Q: The target is CcmA, a Leptospiraceae protein involved in cell shape determination.

Target sequence: MAAKESRRRGEATVFASGSAFKGNLQFARPLKIQGKYEGEIKGTDALEIGPQAKIQAHIEATHVVVFGHVTGNVVATEKVELRQGATLIGNIRAPKLEIDDGVIFEGQCEMKQNAQLEKAS

Starting nanobody sequence: QVQLVESGGGSVQAGGSLRLSCAASGKTSSIKAMGWFRQAPGKEREGVAALHVREGFTYYADSVKGRFTVSLDNAKNTVYLQMNSLKPEDTALYYCAAAGPNPYNPLKPELYDYWGQGTQVTVSA

Computed backbone of the complex, before any changes:
Amino acid sequence: MAAKESRRRGEATVFASGSAFKGNLQFARPLKIQGKYEGEIKGTDALEIGPQAKIQAHIEATHVVVFGHVTGNVVATEKVELRQGATLIGNIRAPKLEIDDGVIFEGQCEMKQNAQLEKAS
Amino acid sequence: QVQLVESGGGSVQAGGSLRLSCAASGKTSSIKAMGWFRQAPGKEREGVAALHVREGFTYYADSVKGRFTVSLDNAKNTVYLQMNSLKPEDTALYYCAAAGPNPYNPLKPELYDYWGQGTQVTVSA
Repeated sequence: MAAKESRRRGEATVFASGSAFKGNLQFARPLKIQGKYEGEIKGTDALEIGPQAKIQAHIEATHVVVFGHVTGNVVATEKVELRQGATLIGNIRAPKLEIDDGVIFEGQCEMKQNAQLEKAS
Repeated sequence: QVQLVESGGGSVQAGGSLRLSCAASGKTSSIKAMGWFRQAPGKEREGVAALHVREGFTYYADSVKGRFTVSLDNAKNTVYLQMNSLKPEDTALYYCAAAGPNPYNPLKPELYDYWGQGTQVTVSA
């Protein structure tokens, strides 16, 4: 029996076009989603949303690059990029935001971490 | 595992103010969003105002923007709804709700796991 080849280090996980998942996803290595996802996506590395992807999720990552359609909030510790063809409906919180021409973005963008919540009167 | 108790409802004349409170108890560390919903007689339950507990994003229905403010006291696990400039069309049973997973649309009642029993708000002309 041939030994199973060791997995390549640093490679991104890819959810291929045509996939559909629902739930709470955690990831610690680069992730690319090219299909449908509904729920929460929380990770400690980069996330790429492919051009055919349709995402309904609250998203947390270090970098988020969007080519496809996202409904939900995006919280990035380093950067959000909305590339040509992207649609994002929701709020963004990130230190840096890049938006290409022709992107559809509906929501608020905060370029800093936590907004102060109103306390009890 | 999470109990929600609303208070602060009542009757007021148009133009008045009310402040609703919702205290959460039980397994509150699992709550990632809290919100206020309302249901008038003959209508579907609708989202009014909500927030994400950790992230602090707030959300308001168009009909209440500028008049209502949602806020959270984390130390007391209590969410508030300050309702100003009340109108007769704000008359409804108001519910507090909480979600374990962060909802991608915080004003969507289907995404909330825990519900209070509601508190009546009545606004007379």

A: All structures and binding effects here are predicted by computation, not measured in a laboratory.

Q: Numbering each chain sequentially, the binder's Tyr59 in CDR2 hydrogen-bonds to the target's Asn73. How would Y59F change engagement?

A: It is predicted to weaken engagement, so the starting design remains the template, meaning the best design so far. The mutant has no reliable pose. Phenylalanine keeps the ring but lacks the hydroxyl, which suggests that the hydrogen bond matters.

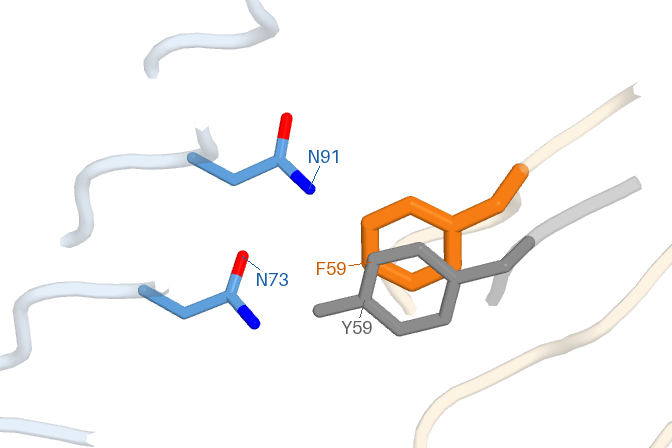
Y59F beside target Asn73 and Asn91, with the old side chain gray, the new one orange and target residues blue. Here and below, any dashes link polar atoms that lie close in one sampled model; only those that persist from model to model count as bonds in the text.

Q: Binder Phe57 in CDR2 lies against target Asn73, Val75, Asn91 and Arg93, while Pro101 in CDR3 grazes target Asn24 and Glu40. What is the expected outcome of F57R+P101N?

A: Binding is likely much impaired, and the template stays. No dependable pose emerges. Replacing an aromatic ring with a positive charge beside target Arg93 is a plausible cause, though the two edits cannot be separated.

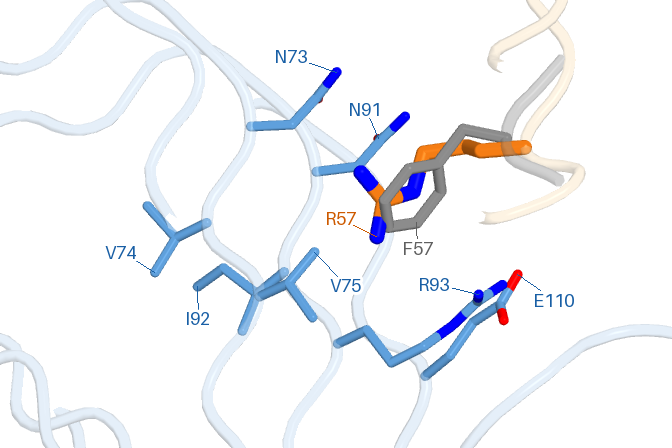
F57R, laid onto the template's pose, near target Asn73, Val75, Asn91 and Arg93.

Q: Binder Glu55 in CDR2 touches and hydrogen-bonds to target His58, sits near Glu60 and has a backbone hydrogen bond with Arg93. Binder Gly56, next to the packed Phe57, has no steady contact. Would E55Q+G56R+F57R strengthen the grip?

A: No, the predicted grip is far weaker, and the edits are dropped. The binder cannot be placed reliably. Both mutants containing F57R fare badly, which casts suspicion on that edit without isolating it.

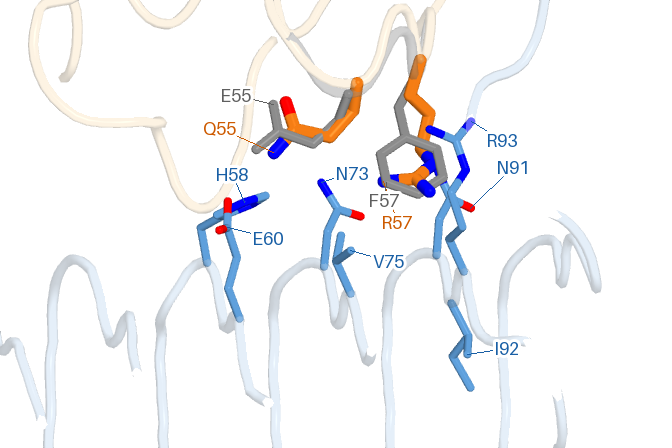
F57R and E55Q, laid onto the template's pose, near target His58, Glu60, Val75 and Arg93.

Q: G56L+P101R replaces the contact-free glycine and the proline that brushes target Asn24 and Glu40. How does it fare?

A: About equally in the predictions, so the template is unchanged. Binder Leu56 finds no lasting partner, and Arg101 rests against target Glu40. Both positions seem to have room for larger side chains.

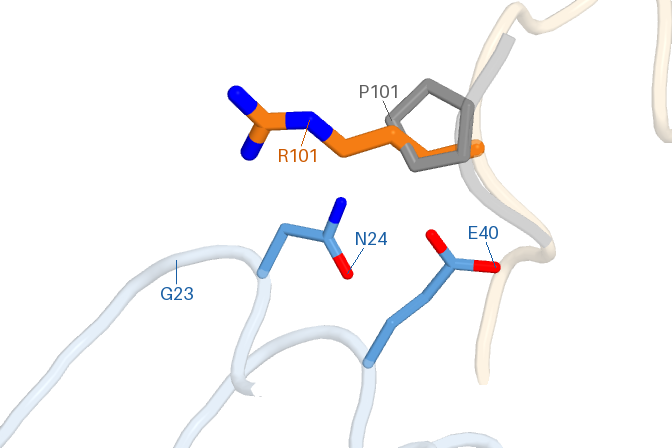
P101R near target Gly23, Asn24 and Glu40.

Q: What consequence does F57W have, changing the ring that lies on target Asn73, Val75, Asn91 and Arg93?

A: Predicted binding becomes stronger, and this mutant becomes the template. Binder Trp57 keeps those contacts, reaches target Ile92 and Glu110, and hydrogen-bonds to Glu110. The larger ring probably covers the patch better while offering an NH donor that phenylalanine lacks. Elsewhere, binder Tyr59 and Asn102 gain hydrogen bonds to target Asn91 and His58 respectively, and binder Pro101 settles against target Asn24.

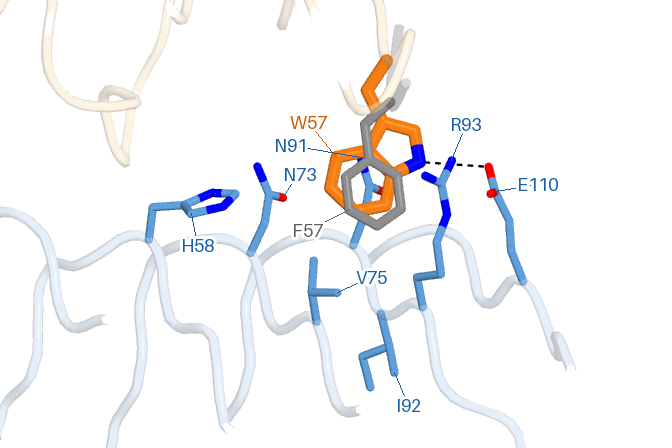
F57W among target Asn73, Val75, Asn91, Ile92, Arg93 and Glu110.

Q: Consider E55D, where the binder's glutamate bonds to target His58 and, through backbone, Arg93, close to the like charge of Glu60. Does it raise, lower or preserve binding?

A: It lowers predicted binding and is not kept. Binder Asp55 retains the backbone bond and adds a salt bridge with target Arg93, but loses the His58 bond. Binder Asn102 also loses its bond to target His58, and Pro101 its packing on target Asn24. These losses may outweigh the new charge pair.

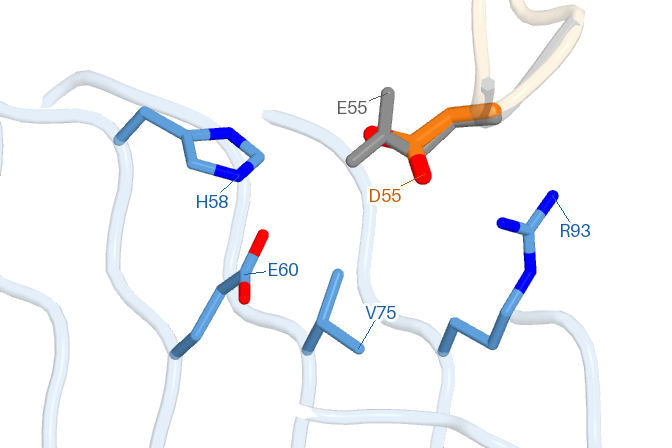
E55D near target His58, Glu60, Val75 and Arg93.

Q: Binder Arg54 in CDR2 forms a salt bridge with target Glu60. Binder Tyr104 in CDR3 lies on target Glu38, Gln56 and Ala57, hydrogen-bonding to Glu38. How would R54K+Y104L change engagement?

A: It greatly weakens modelled engagement, so the template stands. There is no trustworthy pose to inspect. Lysine keeps the charge, whereas leucine gives up both ring and hydroxyl, making Y104L the likelier, though unproven, cause.

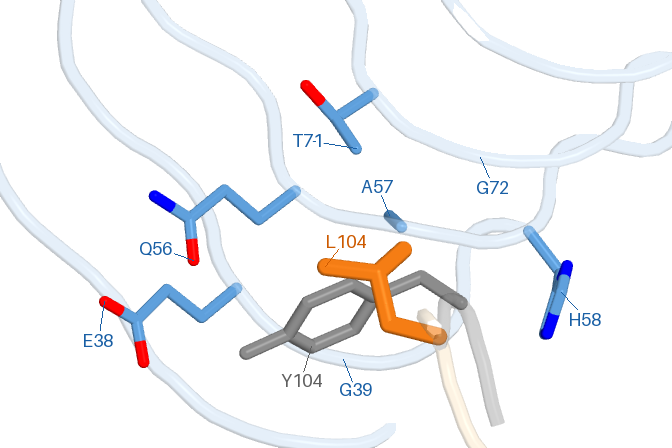
Y104L near target Glu38, Gln56, Ala57 and Thr71.

Q: Binder Asn102 in CDR3 has a backbone hydrogen bond with target Glu40, and both touches and bonds to His58. What outcome is expected for N102Y?

A: Binding is likely severely impaired, and the asparagine stays. The mutant finds no convincing position on the target. A bulky ring may simply not fit where a small polar side chain meets target His58.

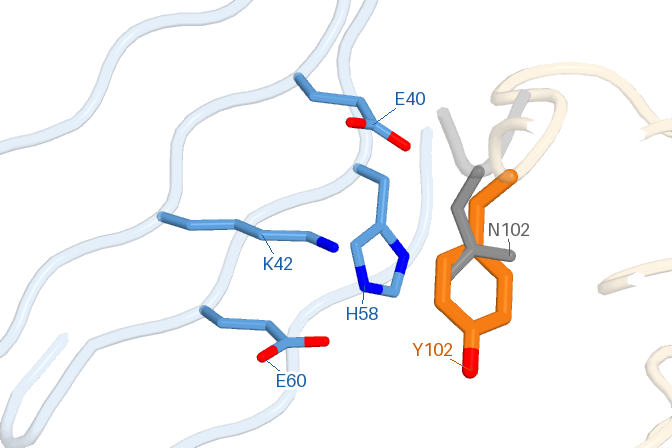
N102Y near target Glu40, Lys42, His58 and Glu60.

Q: Binder Pro101 rests on target Asn24. Would P101K strengthen the grip?

A: No, predicted binding stays roughly where it was, as does the template. Binder Lys101 touches target Asn24 and Glu40, but binder Glu55 and Asn102 lose their hydrogen bonds to target His58. The gain and losses may cancel.

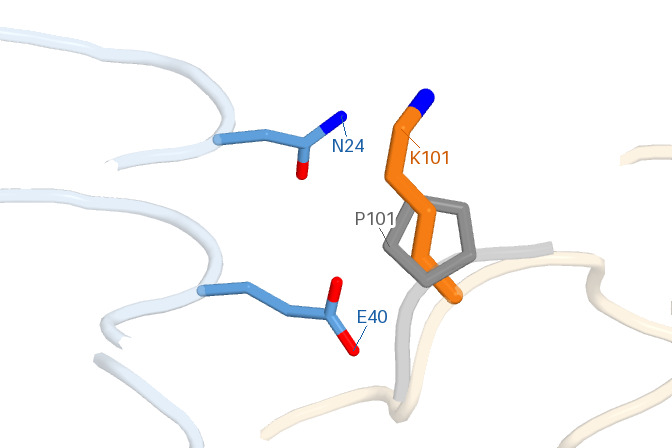
P101K beside target Asn24 and Glu40.

Q: Binder His52 in CDR2 hydrogen-bonds to target Asn73, and Glu55 still bonds to target His58 and Arg93 near Glu60. How does H52D+E55L fare?

A: It is predicted to fare better and becomes the template. Binder Leu55 keeps the backbone bond and packs against target Val75 and Arg93, while Asp52 only skims target His58. Binder Asn102 trades its hydrogen bond to target His58 for one to Lys42. Nonpolar packing and the removal of a negative charge near target Glu60 could explain the gain, but neither edit is seen alone.

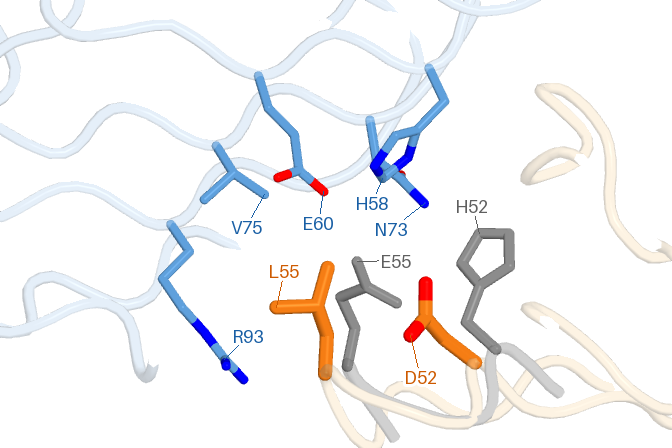
E55L and H52D near target His58, Glu60, Asn73, Val75 and Arg93.

Q: With binder Leu55 against target Val75 and Arg93, and binder Tyr59 bonded to target Asn73, what consequence does L55I+Y59L have?

A: Computed binding becomes much weaker, and neither edit is kept. Binder Ile55 makes only glancing contacts, and Leu59 has no steady partner. Losing the bond to target Asn73 is a likely contributor, consistent with Y59F, and looser packing at position 55 may add to it.

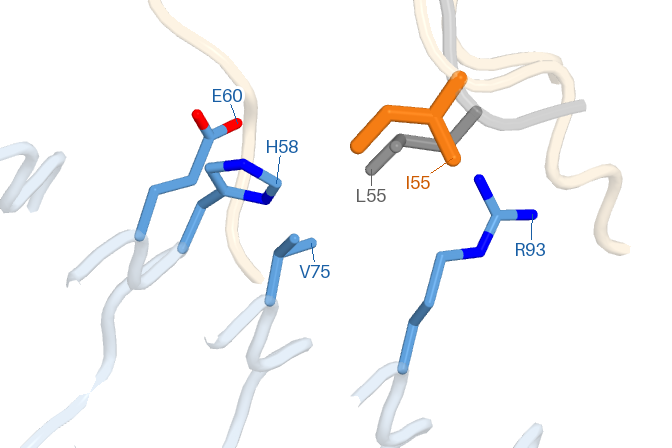
L55I near target His58, Glu60, Val75 and Arg93.

Q: Binder Arg54 now pairs with target Glu60 and Glu118, Leu55 lies on target Val75 and Arg93, and Trp57 covers the target patch from Asn73 across to Glu110. What is expected of R54K+L55I+W57R?

A: Binding is likely far poorer, so the template holds. With no credible pose, the reason is uncertain, but arginine again replaces an aromatic ring beside the target's positive Arg93.

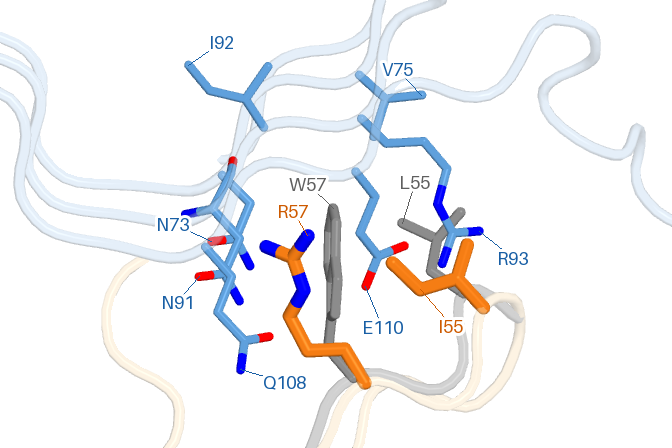
W57R and L55I, laid onto the template's pose, near target Val75, Asn91, Arg93 and Glu110.

Q: R54N+W57H+L111R changes that same salt-bridging arginine and packed tryptophan, plus binder Leu111 in CDR3, which has no regular target contact. Would it strengthen the grip?

A: No, the modelled grip weakens sharply, and the edits are discarded. The binder's placement is unresolved. Histidine may be too small and polar to stand in for tryptophan, although the other edits could contribute.

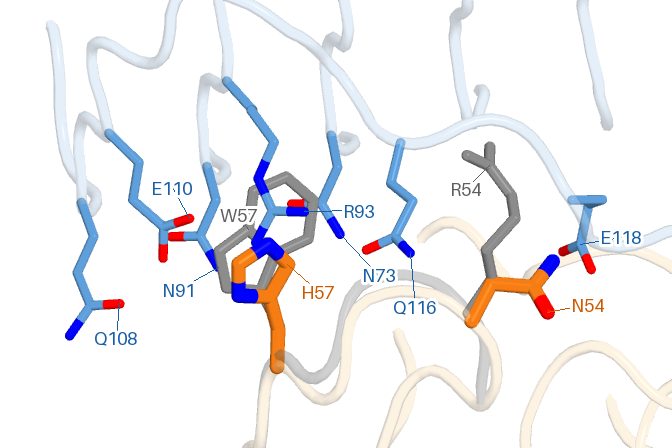
W57H and R54N, laid onto the template's pose, near target Asn73, Arg93, Glu110 and Glu118.

Q: How does L55I+Y104W fare, replacing the leucine on target Val75 and Arg93 and the tyrosine on target Glu38, Gln56 and Ala57?

A: It is computed to fare about equally, leaving the template in place. Binder Ile55 retains only the backbone bond to target Arg93. Binder Trp104 preserves the tyrosine's contacts, including the hydrogen bond to target Glu38, and adds Thr71. Another aromatic donor thus seems acceptable here. The result also points to Y59L as the main liability in L55I+Y59L.

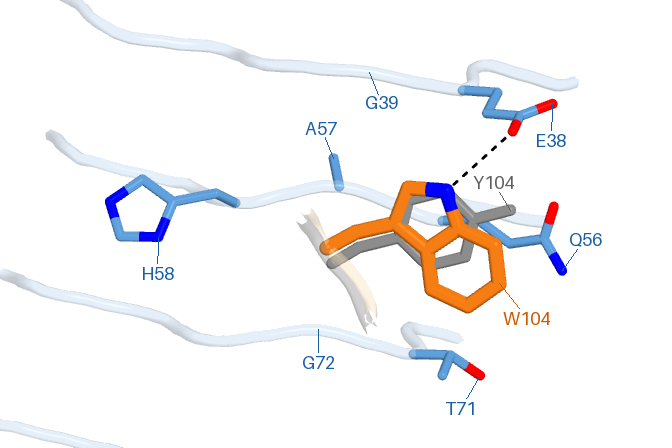
Y104W near target Glu38, Gln56, Ala57 and Thr71.

Q: Binder Arg54 bridges to target Glu60 and Glu118, Pro101 touches target Asn24, and binder Leu111 has no steady partner. What consequence does R54G+P101K+L111Q have?

A: Predicted binding becomes stronger, and all three edits enter the template. Binder Lys101 lies against target Glu40, while binder Gly54 and Gln111 make no stable contacts. Binder Asp52 gains a hydrogen bond to target Asn73, and Leu55 loses its packing on target Val75 and Arg93. The contacts do not readily explain the gain, since salt bridges disappear and P101K alone is neutral on an earlier template.

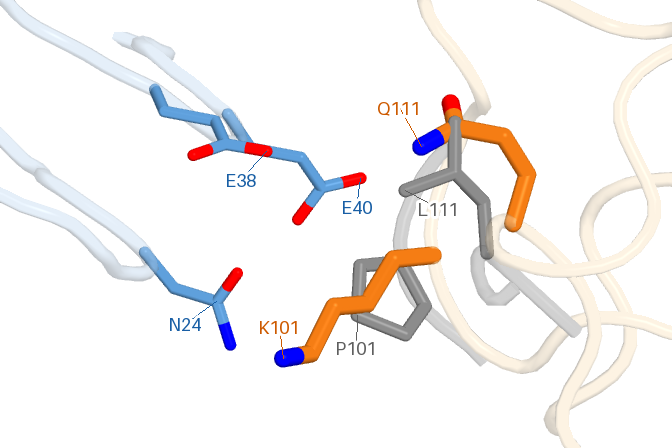
P101K and L111Q with target Asn24, Glu38 and Glu40.

Q: Consider G56Y+N102D+P103V. Binder Gly56 has no steady contact, Asn102 bonds to target Glu40 and Lys42 and rests on His58, and binder Pro103 in CDR3 grazes that histidine. Does this raise, lower or preserve binding?

A: It lowers predicted binding, so the template is retained. Binder Tyr56 hydrogen-bonds to target Arg93, Glu110 and Lys112, and Val103 still just brushes target His58. Binder Asp102 forms a salt bridge with target Lys42 but sits near Glu40 and Glu60, and binder Lys101 loses its contact with target Glu40. Repulsion among the acids may outweigh the added bonds, though no edit is isolated.

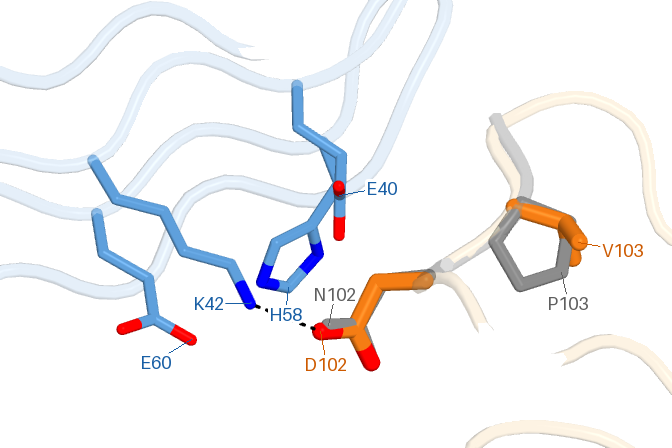
N102D and P103V near target Glu40, Lys42, His58 and Glu60.

Q: Binder Asp52 bonds to target Asn73, binder Gly56 remains free, and Tyr104 bonds to target Glu38 while also lying on Gln56, Ala57 and Thr71. How would D52F+G56L+Y104N change engagement?

A: It is expected to weaken engagement greatly and is not adopted. No well-defined pose results. Since G56L is tolerated in an earlier mutant, the lost ring at position 104 or the added bulk at 52 is the likelier cause.

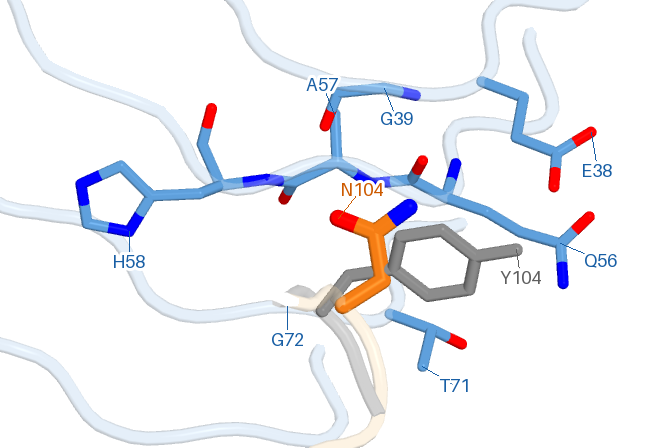
Y104N, laid onto the template's pose, near target Glu38, Gln56, Ala57 and Thr71.

Q: Which design is best overall?

A: The template carrying H52D+R54G+E55L+F57W+P101K+L111Q. It is predicted to bind far better than the starting design, and its interface is modelled with confidence.

Final sequence: QVQLVESGGGSVQAGGSLRLSCAASGKTSSIKAMGWFRQAPGKEREGVAALDVGLGWTYYADSVKGRFTVSLDNAKNTVYLQMNSLKPEDTALYYCAAAGKNPYNPLKPEQYDYWGQGTQVTVSA

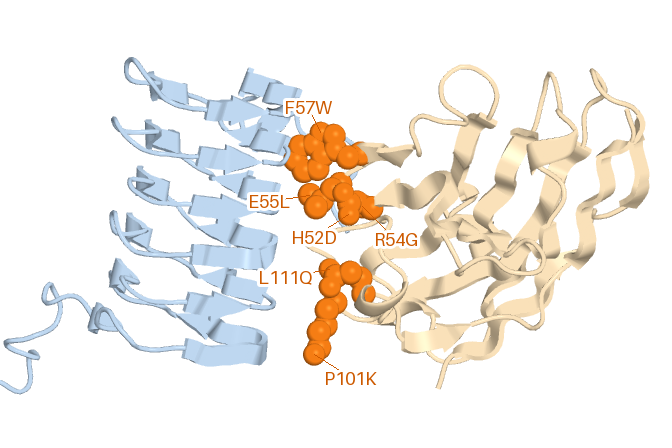
The whole final complex, with the target pale blue, the binder pale orange and side chains that differ from the start as orange spheres.

Q: What does this target want from a binder?

A: The predictions favor aromatic side chains that can also donate hydrogen bonds to the target's strands. Binder Trp57, the only improvement traced to a single edit, covers the patch around target Val75 and Arg93 and bonds to Glu110. Binder Tyr59 offers its hydroxyl to target Asn73, and tyrosine or tryptophan at binder position 104 bonds to target Glu38.

They also favor a small, neutral asparagine at binder position 102, beside target Glu40, Lys42 and His58. Leucine suits position 55 alongside binder Asp52, keeping the backbone bond to target Arg93. Position 101 accepts a positive side chain near target Glu40, and the salt bridges of binder Arg54 appear dispensable, at least with the accompanying edits.

The predictions disfavor removing the hydroxyl at 59, aspartate at 55 and tyrosine at 102. Less directly, combined edits argue against arginine or histidine at 57, a nonaromatic residue at 104 and an acid at 102. An added salt bridge does not by itself assure better predicted binding on this surface of mixed charges.